# Editing an antibody against a RelE-family toxin

One helix of this RelE-family toxin from Flavobacteriales carries a glutamate that both antibody chains reached in the starting model: a heavy-chain arginine paired with its charge, and a light-chain tyrosine hydrogen-bonded to it. Every structure and outcome here came from computational prediction, with no binding measured.

Target: MWKLEWTPEAEMQYYDILSYWTNHNKSNSYSMKIMNEVEKSEDLLIYNPFIGQEHYLSTPYFKIRSLLVLKNFSIIYRITEKIEILSFWDNRNDPTKLERLTL

Starting antibody Fv: VH: EVQLVESGGGLVQPGGSLRLSCAASGFDFPDVSSNWVRQAPGKGLEWVANIFGRPSFIYYVDSVRGRFTISRDNAKNSLYLQMNSLRAEDTAVYYCARRFGDRPRSVRLLADYWGQGTLVTVSS VL: DIQMTQSPSTLSASVGDRVTITCRASQSVDNYLAWYQQKPRKAPKLLIYKASNLESGVPSRFSGSGSGTEFTLTISSLQPDDFATYYCQQNYQFPLTFGGGTKVEIK

The two are predicted to dock like this:
């Protein structure tokens, strides 16, 4: 099984999304659903990290993959000797903000 | 080796207050999720409260909401439960049950480390 | 709240017996179900997480199965160290409810 790690930035984005939806809905129900679906996605990636689609920000030297979560979110990651989660992304956000990942 | 040690239990009159502490040692990982679980004498396990995430998300069983406050200090690796307006039905052994970042993050609400418990007795 | 119902509440068995304990959830918890063992005056010990995953250091005679609303803990050949009370817990949503427990006693 692959090792999987979140960058500090990805982890912050993840908790910000959980906090946003808990506050917006005045309920933790949807945030719990997001958490559970992310955990299922992590399990899938640990067994086969190549299930995600190659992301358009990929270069020959920096391959980025994306795995859809609950229609509106994506796990953005790369594969080295480990799975590195680079961002937990709300697909409704401005996509140009993802360009920071290629730095 | 990870060790969890609860303290702060004791005998208190109804309406009184106690503060439970749970200190963790033997690891170098951030706290992922922490729980208080109680067990009344001769009875089963009852989940009481959870704190997880950054910034913290906090949840309580309905019977303690408004009376108990869970908190943690990640710099000290410590979990707390402030118990106010105590009632006879709060009498129990209180366990600290925690998840740390020493394992894959695929089970964030699982509690796999448990302390030995501290007894709280609420009696006249 | 998700209610967790364990059966039986008490079970008498002999060393070497196959023991089966059932846990039923009032609504689906997917596979977010854990099993704990508790001996008298001791803290609970995690045996199984995510319905079927054996915790490190737990003997292979323990196994878990099920998903959704029906779950089973099985001890394939009961040993003297296995006489204890067993609890299921869902960790799918708050409150993280436990079953009522199953006491496994010497027959």
């Amino acid at each position: 099984m692959w090792k999987l790690e979140w960058t500090p930035e990805a982890e912050m984005q993840y908790y910000d999304i959980l906090s946003y939806w808990t506050n917006h809905n005045k309920s933790n129900s949807y945030s719990m659903k997001i958490m559970n679906e992310v955990e299922k996605s992590e399990d899938l990636l640990i067994y086969n990290p190549f299930i995600g689609q190659e992301h358009y920000l990929s270069t020959p030297y920096f391959k980025i993959r994306s795995l859809l979560v609950l229609k509106n979110f994506s796990i953005i990651y790369r594969i080295t000797e480990k799975i590195e989660i680079l961002s937990f992304w709300d697909n409704r956000n401005d996509p140009t903000k993802l360009e920071r990942l290629t730095l | 080796e990870v060790q969890l040690v609860e303290s702060g239990g004791g005998l208190v009159q109804p309406g009184g207050s106690l503060r439970l502490s749970c200190a963790a040692s033997g690891f170098d990982f951030p706290d992922v999720s922490s729980n208080w679980v109680r067990q009344a004498p001769g009875k089963g396990l009852e989940w009481v409260a959870n704190i997880f995430g950054r910034p913290s998300f906090i949840y309580y069983v309905d019977s303690v909401r408004g009376r108990f406050t869970i908190s943690r200090d990640n710099a000290k690796n410590s979990l707390y439960l402030q118990m106010n307006s105590l009632r006879a039905e709060d009498t129990a052994v209180y366990y600290c049950a925690r998840r740390f970042g020493d394992r894959p993050r695929s089970v964030r609400l699982l509690a796999d480390y448990w302390g030995q418990g501290t007894l709280v007795t609420v009696s006249s | 709240d998700i209610q967790m119902t364990q059966s039986p509440s008490t079970l008498s068995a002999s060393v070497g017996d196959r023991v089966t304990i059932t846990c039923r959830a009032s609504q689906s918890v997917d596979n977010y179900l854990a099993w704990y063992q508790q001996k008298p005056r001791k803290a609970p010990k995690l045996l199984i997480y995510k319905a079927s995953n054996l915790e490190s250091g737990v003997p292979s005679r323990f196994s878990g199965s099920g998903s959704g609303t029906e779950f089973t803990l099985t001890i394939s050949s009961l040993q003297p160290d296995d006489f204890a009370t067993y609890y299921c817990q869902q960790n799918y949503q708050f409150p993280l409810t436990f079953g009522g427990g199953t006491k496994v006693e010497i027959k």

Antibody residues are marked HC (heavy chain) or LC (light chain) and numbered sequentially along each chain. Unmarked residues belong to the target, including that glutamate, Glu39. Each trial was built on the running best and compared with it.

## Trial 1: HC F52Y, HC R108L, LC Y32G

These edits were predicted to be strongly deleterious. HC Phe52 in CDR-H2 had rested on Met35, HC Arg108 in CDR-H3 had formed salt bridges with Glu39 and Glu42, and LC Tyr32 in CDR-L1 had held Asn36 and Glu39. The variant could not be placed reliably, though losing both partners of Glu39 plausibly hurt.

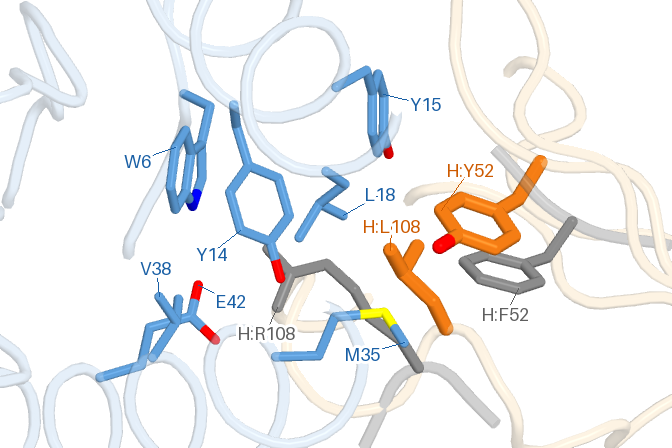
HC R108L and HC F52Y near Tyr14, Met35 and Glu42, with old side chains gray, new ones orange and target residues blue. The close-ups each come from a single predicted structure, whose polar contacts are dashed; the text counts only contacts that most of the models share.

## Trial 2: HC Y59H

With HC Y59H, the antibody was predicted to bind more weakly. The CDR-H2 tyrosine had lain against Asn28. Histidine is smaller and more polar, but without a dependable pose the cause remained unclear.

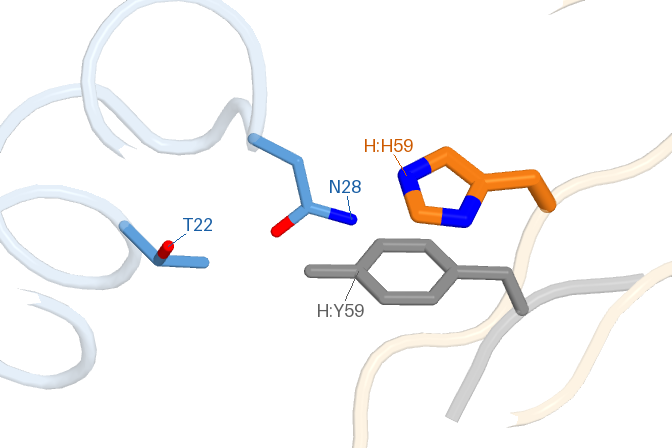
HC Y59H beside Thr22 and Asn28.

## Trial 3: HC Y59R, HC R108F, LC F94G

This trio was predicted to bind much more weakly, and its placement was also uncertain. Phenylalanine could not reproduce the salt bridges of HC Arg108, glycine removed the CDR-L3 ring that had covered Met32, and arginine replaced the ring beside Asn28. Any of these might have contributed.

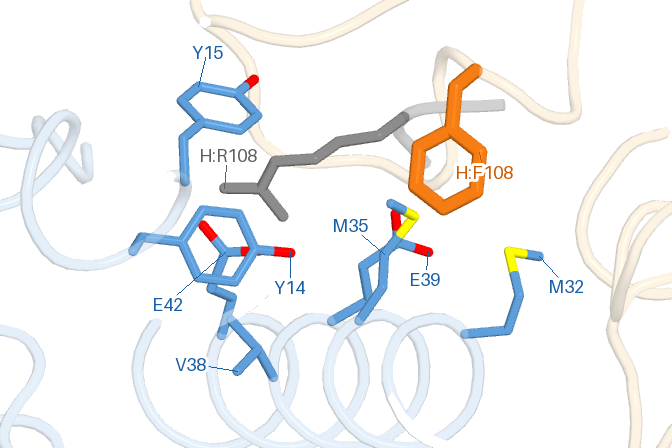
HC R108F near Tyr14, Glu39 and Glu42, with the variant laid onto the earlier pose.

## Trial 4: HC F57I, HC R108S, LC Y32F

Together, these were predicted to be neutral and were not kept. The antibody shifted. HC Ile57 in CDR-H2 retained Leu18 but lost Tyr15 and Ser19, while HC Ser108 kept only a backbone hydrogen bond to Glu39. LC Phe32 traded hydrogen bonds for added packing on Lys40.

HC Arg54 left Glu11, but HC Arg103 paired with Asp43 and HC Arg105 settled against Trp6 and Glu11, perhaps compensating.

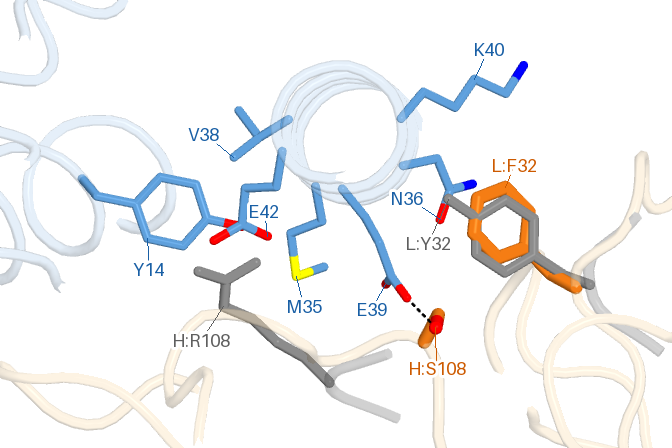
LC Y32F and HC R108S around Asn36, Glu39, Lys40 and Glu42.

## Trial 5: HC R54Y, HC S106N, HC R108I

The predicted effect was strongly deleterious. HC Arg54 in CDR-H2 had paired with Glu11, and HC Ser106 in CDR-H3 had hydrogen-bonded to Asp43. No trustworthy pose emerged, but removing both arginines probably suited this acidic surface poorly.

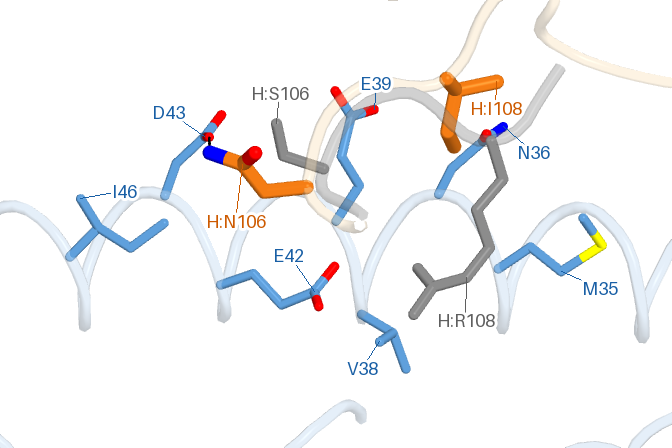
HC R108I and HC S106N near Glu39, Glu42 and Asp43.

## Trial 6: LC Q93N

LC Q93N was predicted to be beneficial and entered the running best. Shorter by one methylene, the CDR-L3 side chain still touched Met32 and added a hydrogen bond to Asn28. The shorter reach may have positioned its amide better.

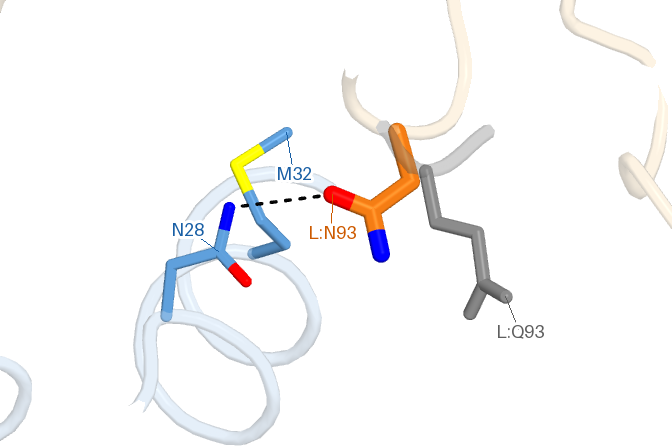
LC Q93N beside Asn28 and Met32.

## Trial 7: HC P104N, LC N31Y, LC Y32F

This variant was predicted to bind more tightly, and all three edits were carried forward. In CDR-L1, LC Asn31 had lacked a stable partner, whereas tyrosine lay against Lys40 and hydrogen-bonded to Asp43. LC Phe32 gave up hydrogen bonds but packed on Asn36, Glu39 and Lys40. In CDR-H3, HC Asn104 only brushed Leu4 and Ile46, much as proline had brushed Ile46.

Aromatic rings can cover the aliphatic stems of charged residues, which may explain the gain, although no edit was isolated.

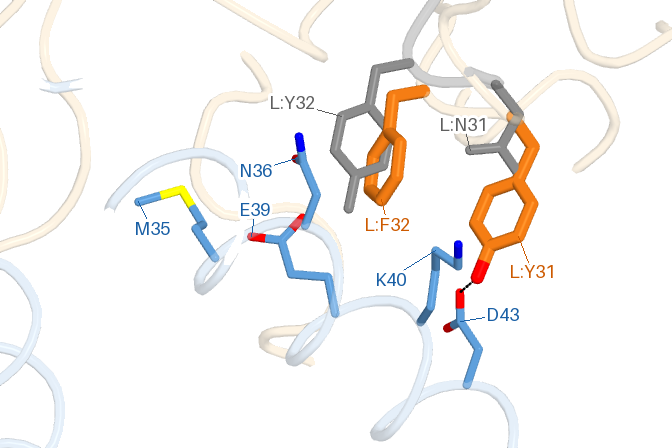
LC Y32F and LC N31Y near Asn36, Glu39, Lys40 and Asp43.

## Trial 8: LC N53R

On its own, LC N53R was predicted to be neutral and was set aside. Arginine gave this previously idle CDR-L2 position a salt bridge to Asp43. That carboxylate already had LC Lys50 and other partners, so another may have added little.

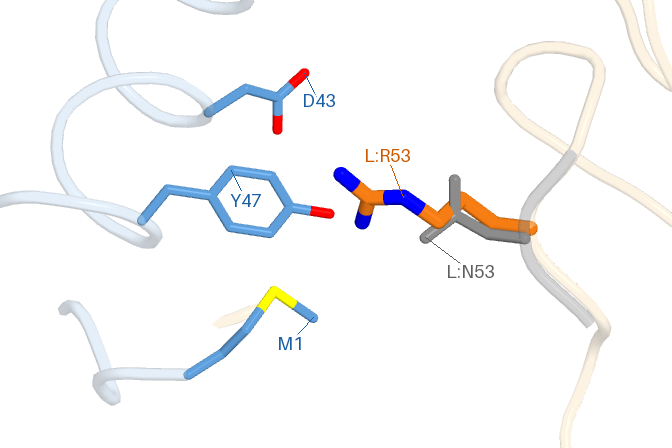
LC N53R near Asp43 and Tyr47.

## Trial 9: HC Y59P, LC N53R

The pair was predicted to be beneficial and became part of the running best. LC Arg53 again reached Asp43, while HC Pro59 only grazed Asn28, where tyrosine had packed. Nearby, HC Arg54 and HC Ser56 settled against Tyr15, the serine also hydrogen-bonding to its backbone, and HC Phe57 left Ser19.

Since LC N53R alone had been neutral, proline probably mattered, by itself or in combination. Its restricted backbone may have reshaped CDR-H2.

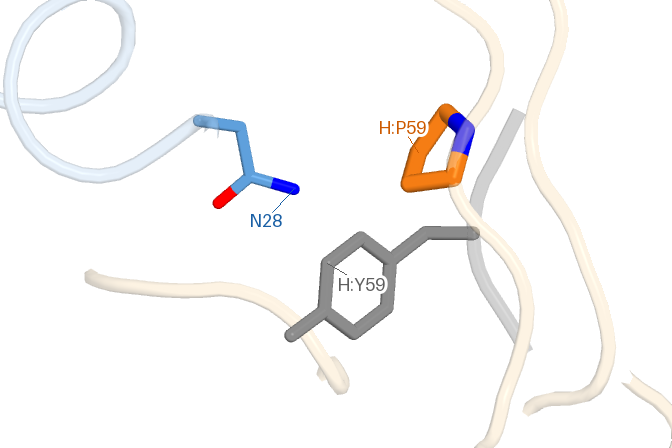
HC Y59P beside Asn28.

## Trial 10: HC S106R, HC V107K

These CDR-H3 edits were predicted to be neutral and were dropped. HC Arg106 still lay against Glu42 but lost the serine's hydrogen bond to Asp43. HC Lys107, like valine, hardly reached Glu39, and HC Asn104 slipped off Lys3. Neither added charge found a salt bridge.

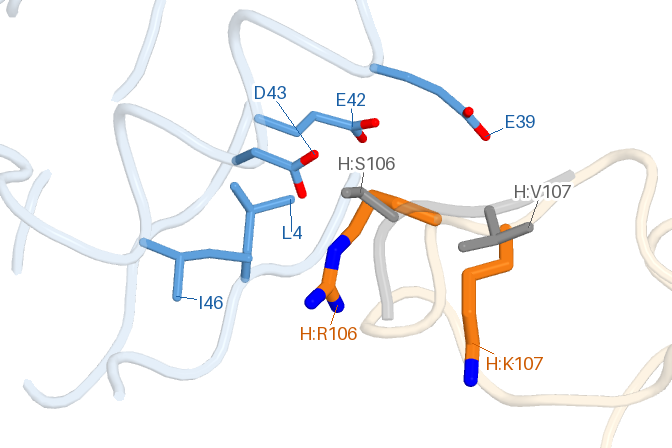
HC S106R and HC V107K near Glu39, Glu42 and Asp43.

## Trial 11: HC R54I, HC N104G, HC R108S

Weaker binding was predicted for this set. In a shifted pose, HC Ile54 lay on Leu18 and Thr22 instead of Glu11 and Tyr15, and HC Ser108 scarcely met Glu39. HC Gly104 swapped contacts with Trp2 and Lys3 for a backbone hydrogen bond to Trp6.

HC Val107 picked up Tyr15 and Met35, but that apparently could not offset the lost salt bridges and the release of Tyr15 by HC Ser56.

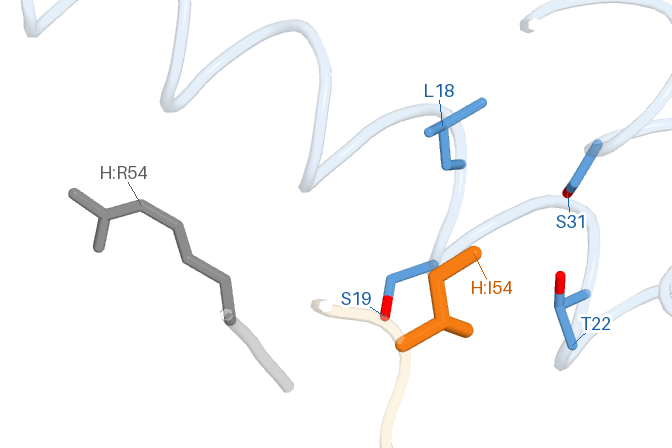
HC R54I near Leu18 and Thr22, with the old binder laid onto the new pose.

## Trial 12: HC F52V, HC S56Q, LC F32L

The combination was predicted to be highly deleterious. HC Val52 kept Tyr15 but lost Met35, which HC Phe57 took up. HC Gln56 abandoned Tyr15, and LC Leu32 held Asn36 but neither Glu39 nor Lys40. HC Arg54 also released Glu11 and Tyr15. The smaller aliphatic groups seemingly covered too little, and glutamine may have overfilled the serine's place.

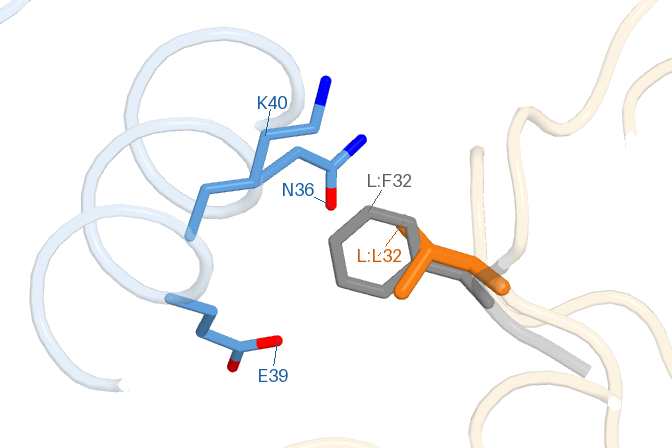
LC F32L beside Asn36, Glu39 and Lys40.

## Trial 13: HC S106R

Alone, HC S106R was again predicted to be neutral, leaving the running best unchanged. Arginine packed on Glu42 and Ile46, a seemingly even exchange for the serine's hydrogen bond to Asp43.

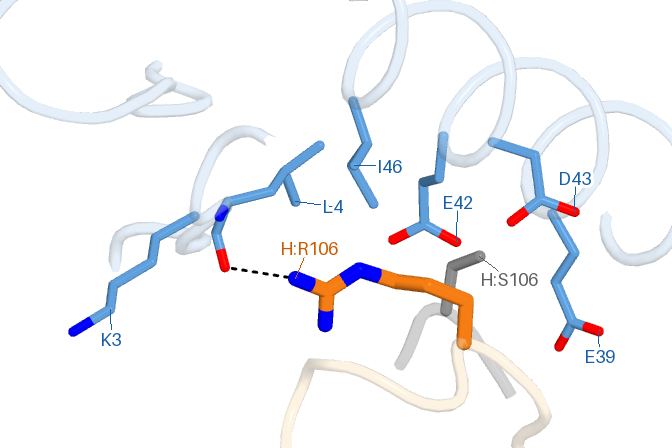
HC S106R near Glu42, Asp43 and Ile46.

## Trial 14: HC R54F, HC F57P

This CDR-H2 pair was predicted to bind far more weakly. HC Phe54 packed on Tyr15 and Leu18 but could not pair with Glu11. HC Phe57 had spanned Leu18, Thr22, Asn28 and Ser31, whereas proline reached only Thr22 and Asn23. HC Phe52 and HC Ser56 both lost Tyr15, suggesting a wider disturbance of the loop, and LC Asp30 approached the like-charged Glu37.

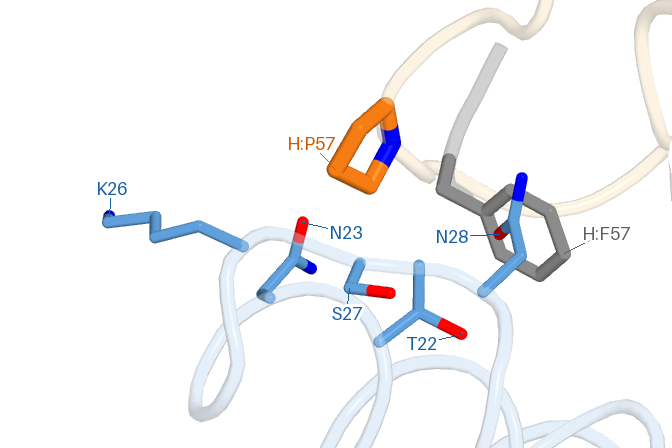
HC F57P near Thr22, Asn23 and Asn28, with the old binder laid onto the new pose.

## Trial 15: HC F57A, LC N93W

Here the prediction was strongly deleterious. HC Ala57 merely skimmed Thr22 and Asn28. LC Trp93 packed on Ser29, where asparagine had by then only brushed Ser29 and Met32. The antibody moved, with HC Arg54 switching from Glu11 to Asp16 and HC Ser56 losing its hydrogen bond to Tyr15. Either the missing ring or the added bulk could have displaced it.

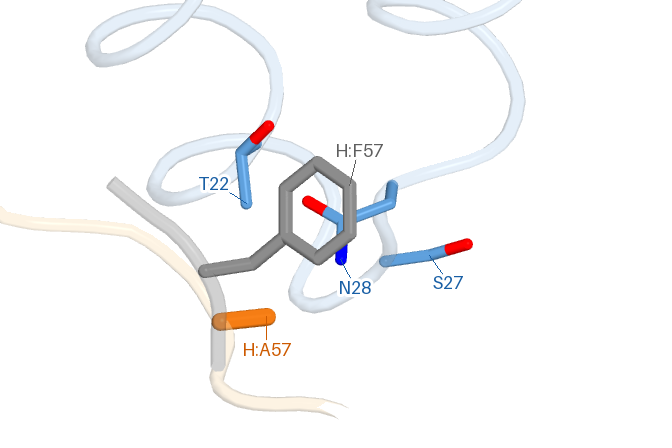
HC F57A near Thr22 and Asn28, with the old binder laid onto the new pose.

## Trial 16: HC P59N, HC R108V

With these edits, predicted binding was much weaker. HC Asn59 gained a hydrogen bond to Asn28, while HC Val108 lay on Met35 in place of the arginine's hold on Tyr14, Glu39 and Glu42. As the pose shifted, HC Arg105 took over Glu42, but HC Arg54 lost Glu11 and HC Phe52 lost Tyr15. The missing charge, a looser CDR-H2 or both may have been responsible.

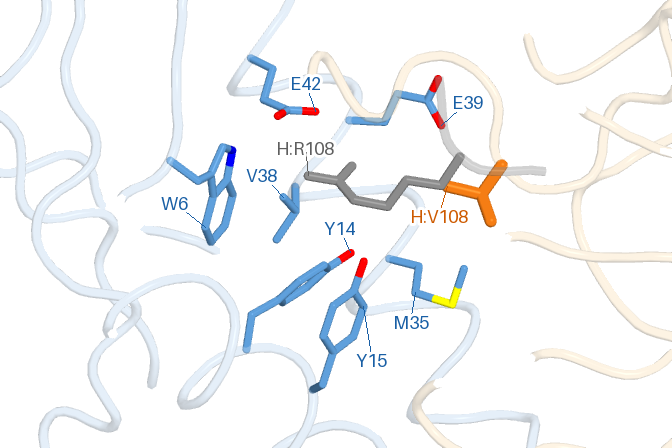
HC R108V near Tyr14, Met35, Glu39 and Glu42.

## The resulting design

The overall best came from trial 9, combining HC Y59P and P104N with LC N31Y, Y32F, N53R and Q93N. It was predicted to bind much more tightly than the starting antibody, with a confidently modelled interface.

Final antibody Fv: VH: EVQLVESGGGLVQPGGSLRLSCAASGFDFPDVSSNWVRQAPGKGLEWVANIFGRPSFIPYVDSVRGRFTISRDNAKNSLYLQMNSLRAEDTAVYYCARRFGDRNRSVRLLADYWGQGTLVTVSS VL: DIQMTQSPSTLSASVGDRVTITCRASQSVDYFLAWYQQKPRKAPKLLIYKASRLESGVPSRFSGSGSGTEFTLTISSLQPDDFATYYCQQNYNFPLTFGGGTKVEIK

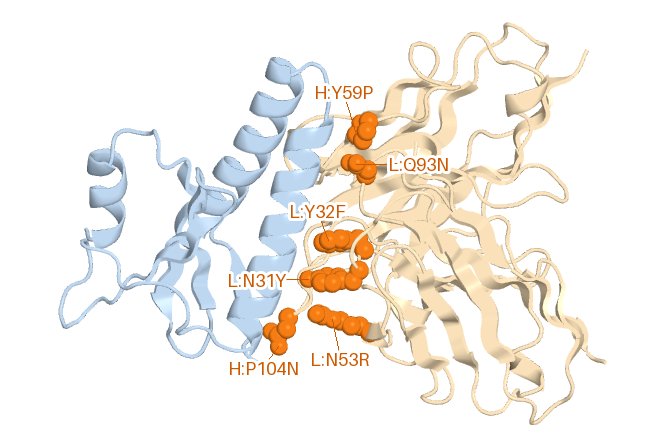
The final complex, with the target pale blue, the binder pale orange and side chains that differ from the start as orange spheres.

## What this target wants from a binder

The predictions favored arginine at HC 54, facing Glu11, and at HC 108, facing Glu39 and Glu42. Variants replacing either fared worse, except for one shifted pose in which other arginines gained contacts. Those replacements always came with other edits, so their individual costs remain uncertain.

Aromatic rings carried much of the packing: HC Phe52 on Tyr15 and Met35, HC Phe57 around Leu18 and Thr22, LC Tyr31 and LC Phe32 around Lys40, and LC Phe94 on Met32, alongside HC Leu109. The predictions also favored a small serine at HC 56 against Tyr15, asparagine at LC 93, and proline at HC 59 in the company of LC Arg53.

They argued against histidine at HC 59, and against combinations that cut back the rings or pulled CDR-H2 away from Glu11 and Tyr15. Extra positive charge near the already well-served Asp43 brought no predicted gain by itself.